Student: The target is an RNA polymerase sigma-70 region 4 domain-containing protein from Lactobacillaceae: MMPNLTYRERMTIQLLRNKRAGLQPSTQQAIANKFGLSKMYVSSIVAEKQHGKKSDEWRKKFVAYAGME

The starting nanobody, numbered sequentially, is: QLQLQESGPGLVKPSETLSLTCTVSGGSVSDDLILWGWIRQPPGKGLEWIGHILVGEGTRYNPSLENRVTISVDTSKNQFSLKLSSVTAADTAVYYCARNDGERSDSEEVNFDYRGQGTLVTVSS

The predicted pose of the binder on its target:
Amino acid sequence: MMPNLTYRERMTIQLLRNKRAGLQPSTQQAIANKFGLSKMYVSSIVAEKQHGKKSDEWRKKFVAYAGME
Amino acid sequence: QLQLQESGPGLVKPSETLSLTCTVSGGSVSDDLILWGWIRQPPGKGLEWIGHILVGEGTRYNPSLENRVTISVDTSKNQFSLKLSSVTAADTAVYYCARNDGERSDSEEVNFDYRGQGTLVTVSS
Repeated sequence: MMPNLTYRERMTIQLLRNKRAGLQPSTQQAIANKFGLSKMYVSSIVAEKQHGKKSDEWRKKFVAYAGME
Repeated sequence: QLQLQESGPGLVKPSETLSLTCTVSGGSVSDDLILWGWIRQPPGKGLEWIGHILVGEGTRYNPSLENRVTISVDTSKNQFSLKLSSVTAADTAVYYCARNDGERSDSEEVNFDYRGQGTLVTVSS
């Protein structure tokens, strides 16, 4: 059976789609800038190393901003 | 036109390493929006995902195989490869290299839309 993409893989793909289309965001740094977060914190959230209510909310916001919906 | 071609020995002895190479033509293995993967089909069974690489991200392997599998890329030869160590008769299968184009997929499921012809690898003493 084929796997599902992880959240991290989906985000990587979407940012690359945006980059090829000339759209924002094209990097995790752009996500960090949009929400006033450190790049390291964004990276940890995308890699699903952060758990709980706040990180779940951030992951939803990153999805919306990146255009993954 | 994109083509994927598997190559490697068709017969491997038990306990040895199965080694296959996929040669890509009509596209680039370094394309970072593409998933390059290996799947297999044991006789009389369905397709089984072995693993894949997303160039900008890294590799993922089927948890049932991950201790025995390595996928690597050789950009200078436009190839990617599979090594599966310590094989047994259960590893006898048709092996396919495959590609998923991230630009065209809206599904959360990995969908390998291009595959090679497949190569039968038999594990036998």

All structures and binding effects here are predictions, not measurements, and may be mistaken.

What does E103S in the binder's CDR3 do?

Tutor: It ranks lower than the start. Binder Glu103 forms a salt bridge with target Arg20, which a short, neutral serine cannot replace. That may be the cost, though the mutant has no reliable pose to inspect.

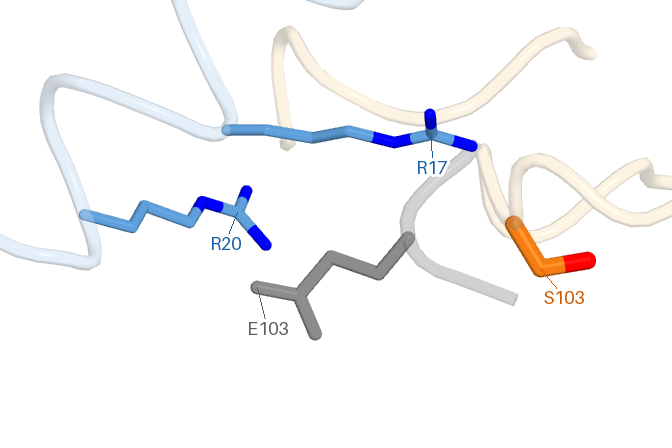
E103S is overlaid on the parent pose near target Arg17 and Arg20, with the old side chain gray, the new one orange and target residues blue. Throughout, dashed lines are the polar contacts of just the one model drawn; the description keeps to bonds found in a majority of the models.

Student: What about L35Y/L54Y/V110I, one substitution in each CDR?

Tutor: The modelled interface deteriorates sharply. In the parent sequence, Leu35 grazes target Leu5 and Ile13, Leu54 rests against the target helix, and Val110 covers target Pro3 and Leu5. Three larger side chains might crowd these spots, but the mutant's placement is uncertain and none can be blamed alone.

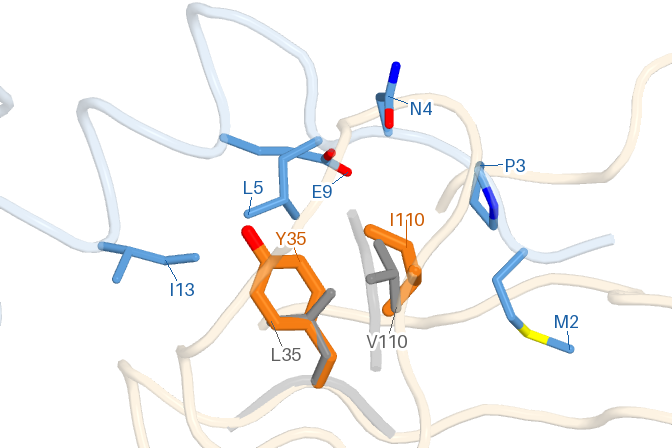
V110I and L35Y are overlaid on the parent pose near target Pro3, Leu5 and Ile13.

Student: And E57S in CDR2?

Tutor: It ranks about level, so the parent sequence stays. Glu57 makes a salt bridge with target Arg8 and a hydrogen bond to target Thr12. Serine still reaches both, through a backbone hydrogen bond and packing respectively, which may compensate, although a few contacts elsewhere drop out.

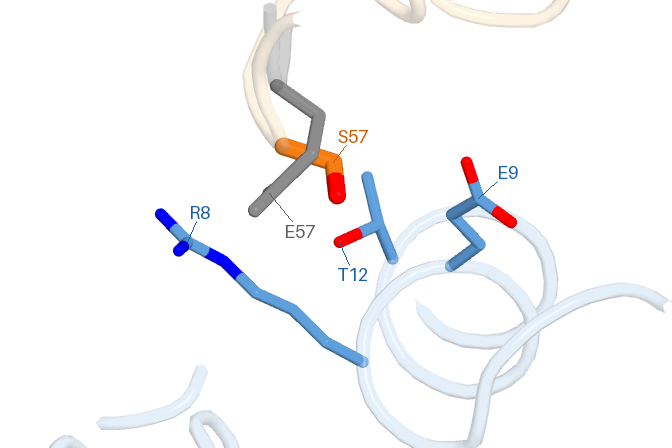
E57S is shown with target Arg8, Glu9 and Thr12.

Student: How does S105D in CDR3 fare?

Tutor: It is predicted to be harmful. Ser105 hydrogen-bonds to target Arg17 through its backbone. An acid near arginine sounds attractive, but no dependable pose emerges, and the contacts leave the loss unexplained.

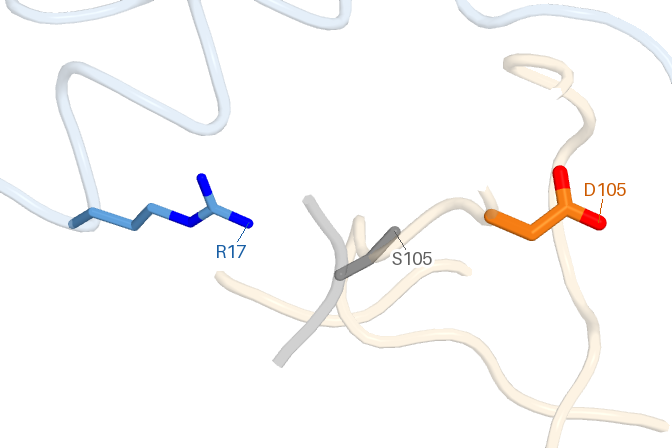
S105D is overlaid on the parent pose beside target Arg17.

Student: What happens with L33F in CDR1?

Tutor: This mutant ranks lower. Leu33 nestles among target Ile13, Leu16, Arg17 and Arg20. A rigid ring may fit there less well, though the mutant cannot be placed with confidence.

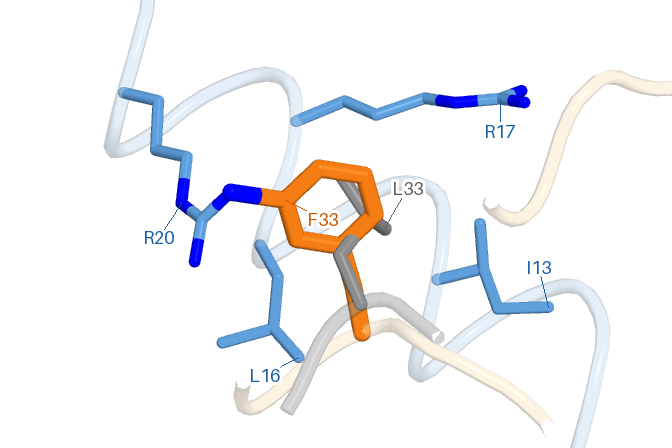
L33F is shown with target Ile13, Leu16, Arg17 and Arg20.

Student: And G58F in CDR2?

Tutor: It is predicted to stabilize the complex greatly, and becomes the parent sequence. Glycine makes no lasting contact, whereas phenylalanine lies against target Glu9, Thr12 and Ile13. Binder Leu54 gives up some packing, while binder Glu57 gains some. Burying this helix face under a broad ring probably drives the gain.

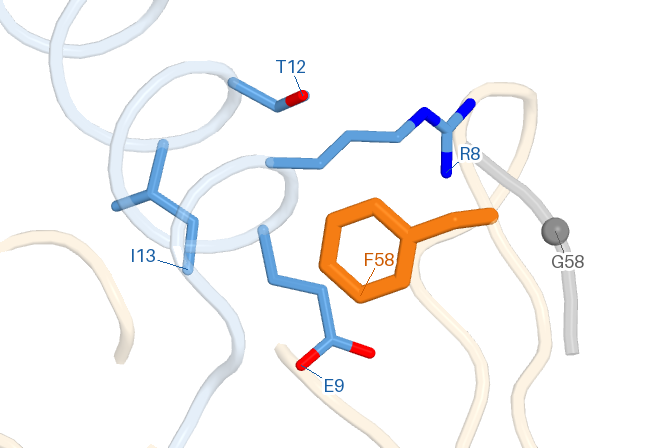
G58F is shown with target Glu9, Thr12 and Ile13.

Student: What does L54F/F58G/E108D do?

Tutor: It ranks far lower. Phe54 takes over the target residues that Phe58 covered, and Asp108 in CDR3 adds a salt bridge to target Arg10. Gly58 loses contact, however, so a ring at 54 seems a poor replacement for one at 58, at least in this combination.

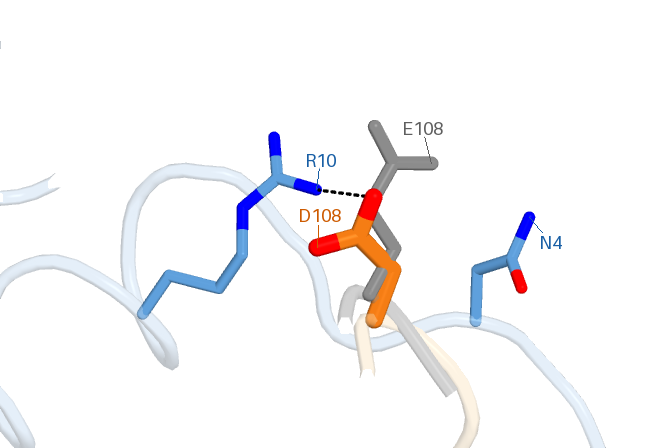
E108D is shown with target Asn4 and Arg10.

Student: And F58I/G102L/E103D?

Tutor: Together they are predicted to be harmless, but are not kept. Ile58 touches target Arg8 and Thr12, leaving Glu9 and Ile13. In CDR3, Leu102 picks up target Ile13 and Arg17, and Asp103 preserves the bridge to target Arg20. Gains and losses may cancel.

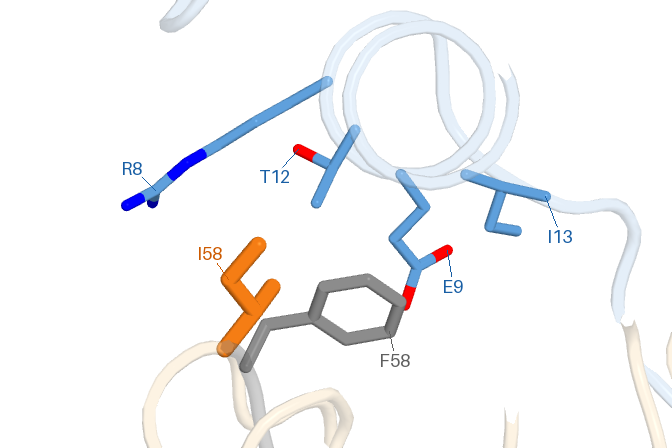
F58I is shown with target Arg8, Glu9, Thr12 and Ile13.

Student: How about F58M/E108V/E109R?

Tutor: That set is predicted to destabilize the complex. Val108 retains the backbone bond to target Leu5, and Arg109 engages target Met2. Met58, like isoleucine, misses target Glu9 and Ile13, a plausible cause that this mutant does not isolate.

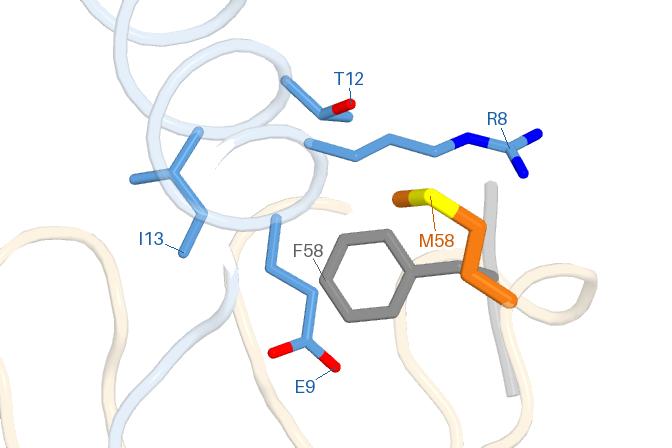
F58M is shown with target Arg8, Glu9, Thr12 and Ile13.

Student: What of V110D in CDR3?

Tutor: It is predicted to be very harmful. Valine sits against target Leu5, while aspartate only brushes target Pro3 and Asn4. Bonds from CDR3 to target Arg17 and Arg20 also vanish. A charge in this greasy spot probably unsettles the loop.

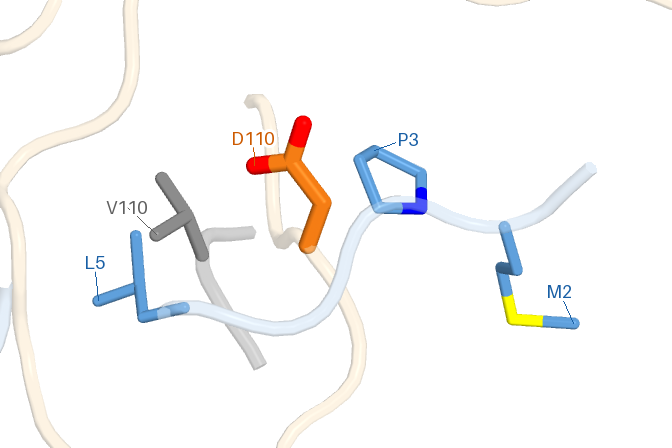
V110D is shown with target Met2, Pro3 and Leu5.

Student: And E108N?

Tutor: The ranking hardly moves. Asparagine keeps the backbone bond to target Leu5 and adds packing and a hydrogen bond with target Arg10, which apparently count for little.

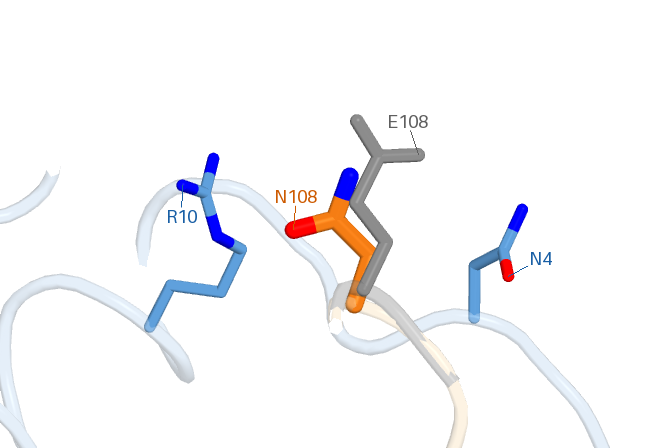
E108N is shown with target Asn4 and Arg10.

Student: What does G102L do alone?

Tutor: The modelled interface improves, and Leu102 joins Phe58 in the parent sequence. Glycine only skims target Ile13 and Arg17, whereas leucine packs against the first and bonds to the second through its backbone. Binder Leu33 loses its contact with target Ile13, but the new hydrophobic cover seems to outweigh that.

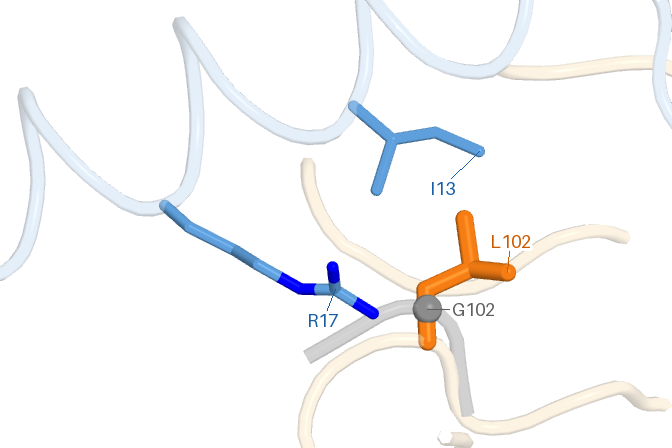
G102L is shown with target Ile13 and Arg17.

Student: And H52K in CDR2?

Tutor: It ranks far lower. His52 hydrogen-bonds to target Glu9. Lysine makes that a salt bridge and reaches target Met2, but binder Ile39 and Glu109 lose that methionine, and binder Arg60 loses target Thr6. The long, charged chain seems to disrupt more than it adds.

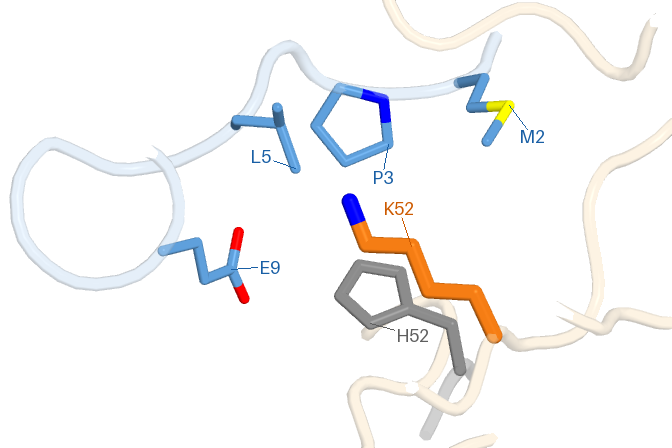
H52K is shown with target Met2, Pro3, Leu5 and Glu9.

Student: How does E57R/F58T/S107G fare?

Tutor: It is predicted to destabilize the complex severely. Of Glu57's target partners, Arg8, Thr12 and Leu16, arginine keeps only Thr12. Thr58 scarcely reaches target Glu9, and Gly107 in CDR3 gives up a marginal contact. Losing the ring is a likely contributor, though packing around target Met2 changes too.

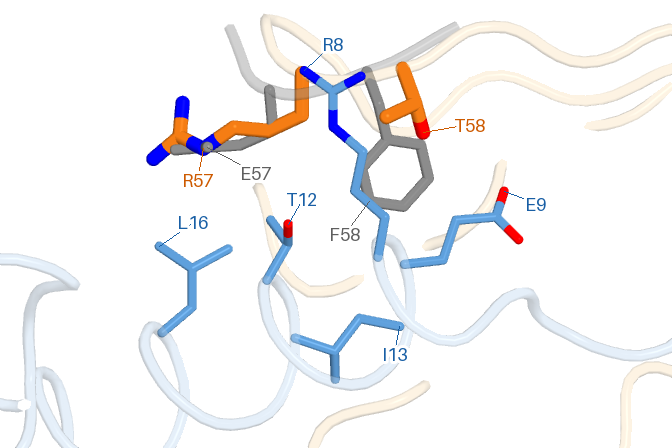
E57R and F58T are shown with target Arg8, Glu9, Thr12, Ile13 and Leu16.

Student: What about E109F in CDR3?

Tutor: It is predicted to be harmless, with no gain. Packing shifts from target Met2 to Asn4, and binder Glu57 loses its backbone bond to target Arg8. Here a ring seems merely to trade contacts.

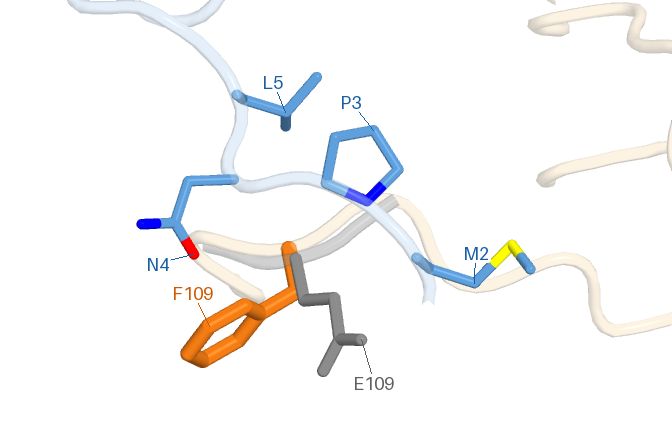
E109F is shown with target Met2, Pro3, Asn4 and Leu5.

Student: And N100W/D106S/E108V, all in CDR3?

Tutor: This mutant ranks higher and becomes the parent sequence. Trp100 reaches target Leu5, where asparagine had no steady contact. Val108 keeps glutamate's contacts with target Leu5 and Arg10 and adds Asn4, while binder position 106 stays off the interface. Extra burial of target Leu5 could explain the gain, but no substitution is tested alone.

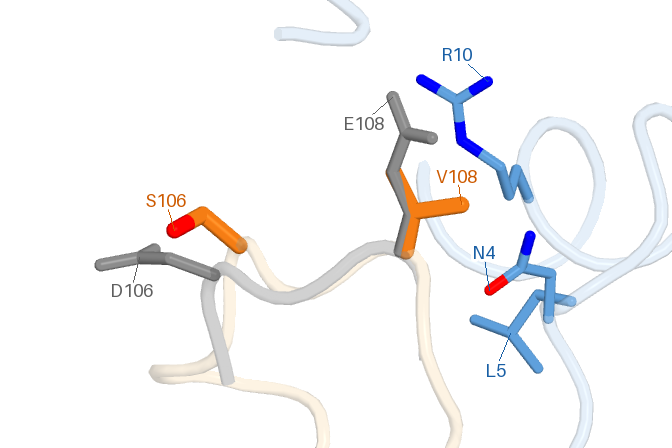
E108V and D106S are shown with target Asn4, Leu5 and Arg10.

Student: What does E57A do?

Tutor: It ranks about the same. Alanine gives up the backbone bond to target Arg8 and the packing against target Thr12 and Leu16, so those contacts appear dispensable.

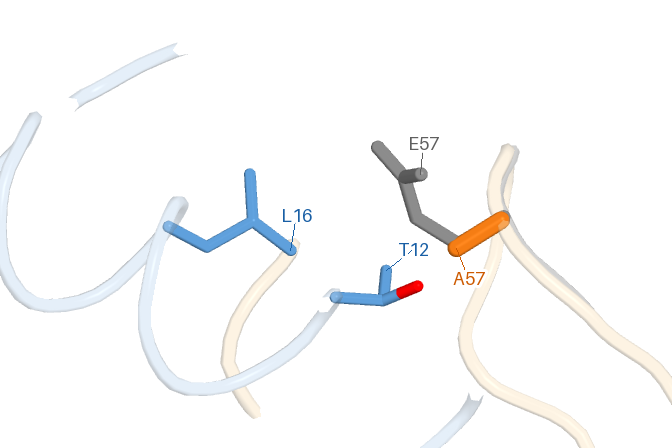
E57A is shown with target Thr12 and Leu16.

Student: And V108S?

Tutor: Serine is predicted to be harmless. Valine's packing against target Asn4 and Arg10 disappears, but the backbone bond to target Leu5 survives.

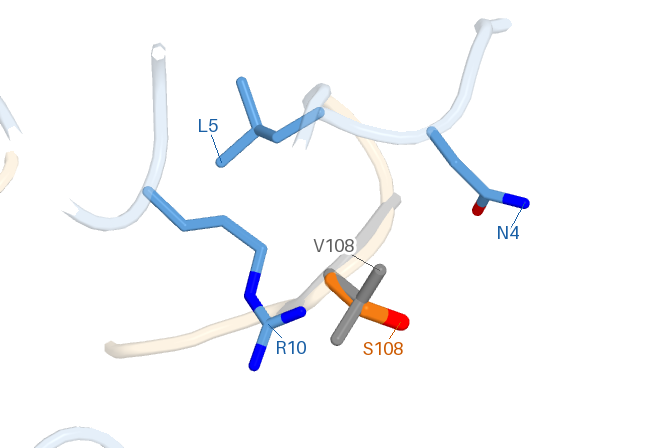
V108S is shown with target Asn4, Leu5 and Arg10.

Student: What about V108G?

Tutor: The rank is again essentially unchanged, and valine stays. Even glycine holds the bond to target Leu5 without that packing, suggesting that this position works mainly through its backbone.

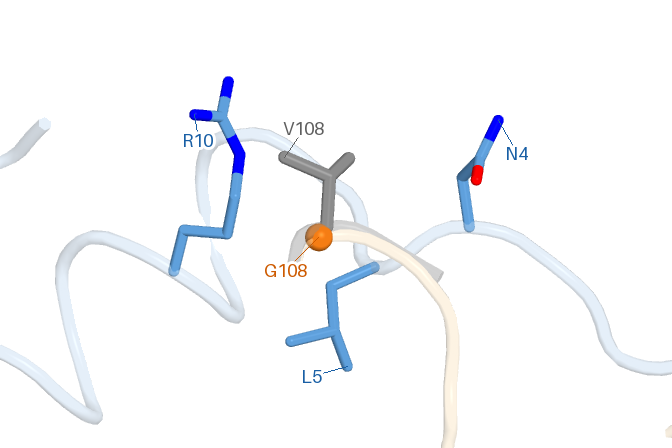
V108G is shown with target Asn4, Leu5 and Arg10.

Student: Which design ranks highest overall?

Tutor: The one carrying G58F/N100W/G102L/D106S/E108V, which ranks far above the start and has a confidently predicted interface: QLQLQESGPGLVKPSETLSLTCTVSGGSVSDDLILWGWIRQPPGKGLEWIGHILVGEFTRYNPSLENRVTISVDTSKNQFSLKLSSVTAADTAVYYCARWDLERSSSVEVNFDYRGQGTLVTVSS

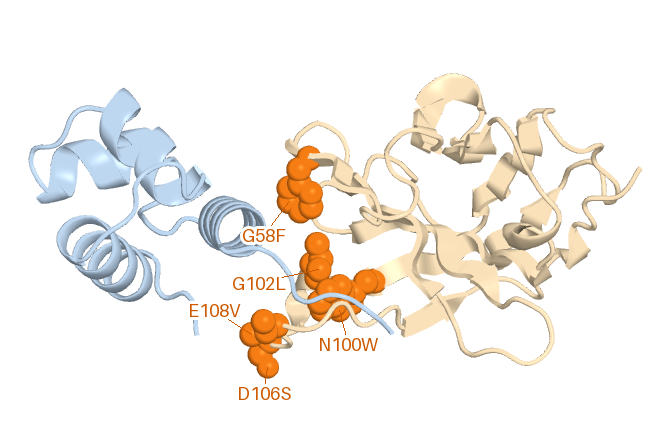
The final complex has the target in pale blue and the binder in pale orange, with side chains changed from the start as orange spheres.

Student: So what does this target want from a binder?

Tutor: The predictions favor hydrophobic cover on the target helix around Thr12 and Ile13. The clearest gains come from replacing binder glycines there with an aromatic ring at 58 and a leucine at 102. Further along, binder Leu33 packs against the helix, and acidic side chains at 31, 32 and 103 pair with target Arg20.

The target's N-terminal loop favors nonpolar packing and backbone pairing. Binder Ile39, Trp49 and Phe112 surround target Met2, binder Trp100 and Val110 cover target Leu5, and the binder backbone at 47, 108 and 110 supplies hydrogen bonds. Between the two patches, binder His52 and Arg60 hold target Glu9.

Binder position 108 tolerates varied side chains, 57 accepts small ones, and 109 accepts phenylalanine. The predictions disfavor aspartate at 105 or 110, lysine at 52, phenylalanine at 33, serine at 103, and combinations that shrink 58 to glycine or threonine. A new salt bridge does not by itself promise a better modelled interface, especially when existing packing is lost.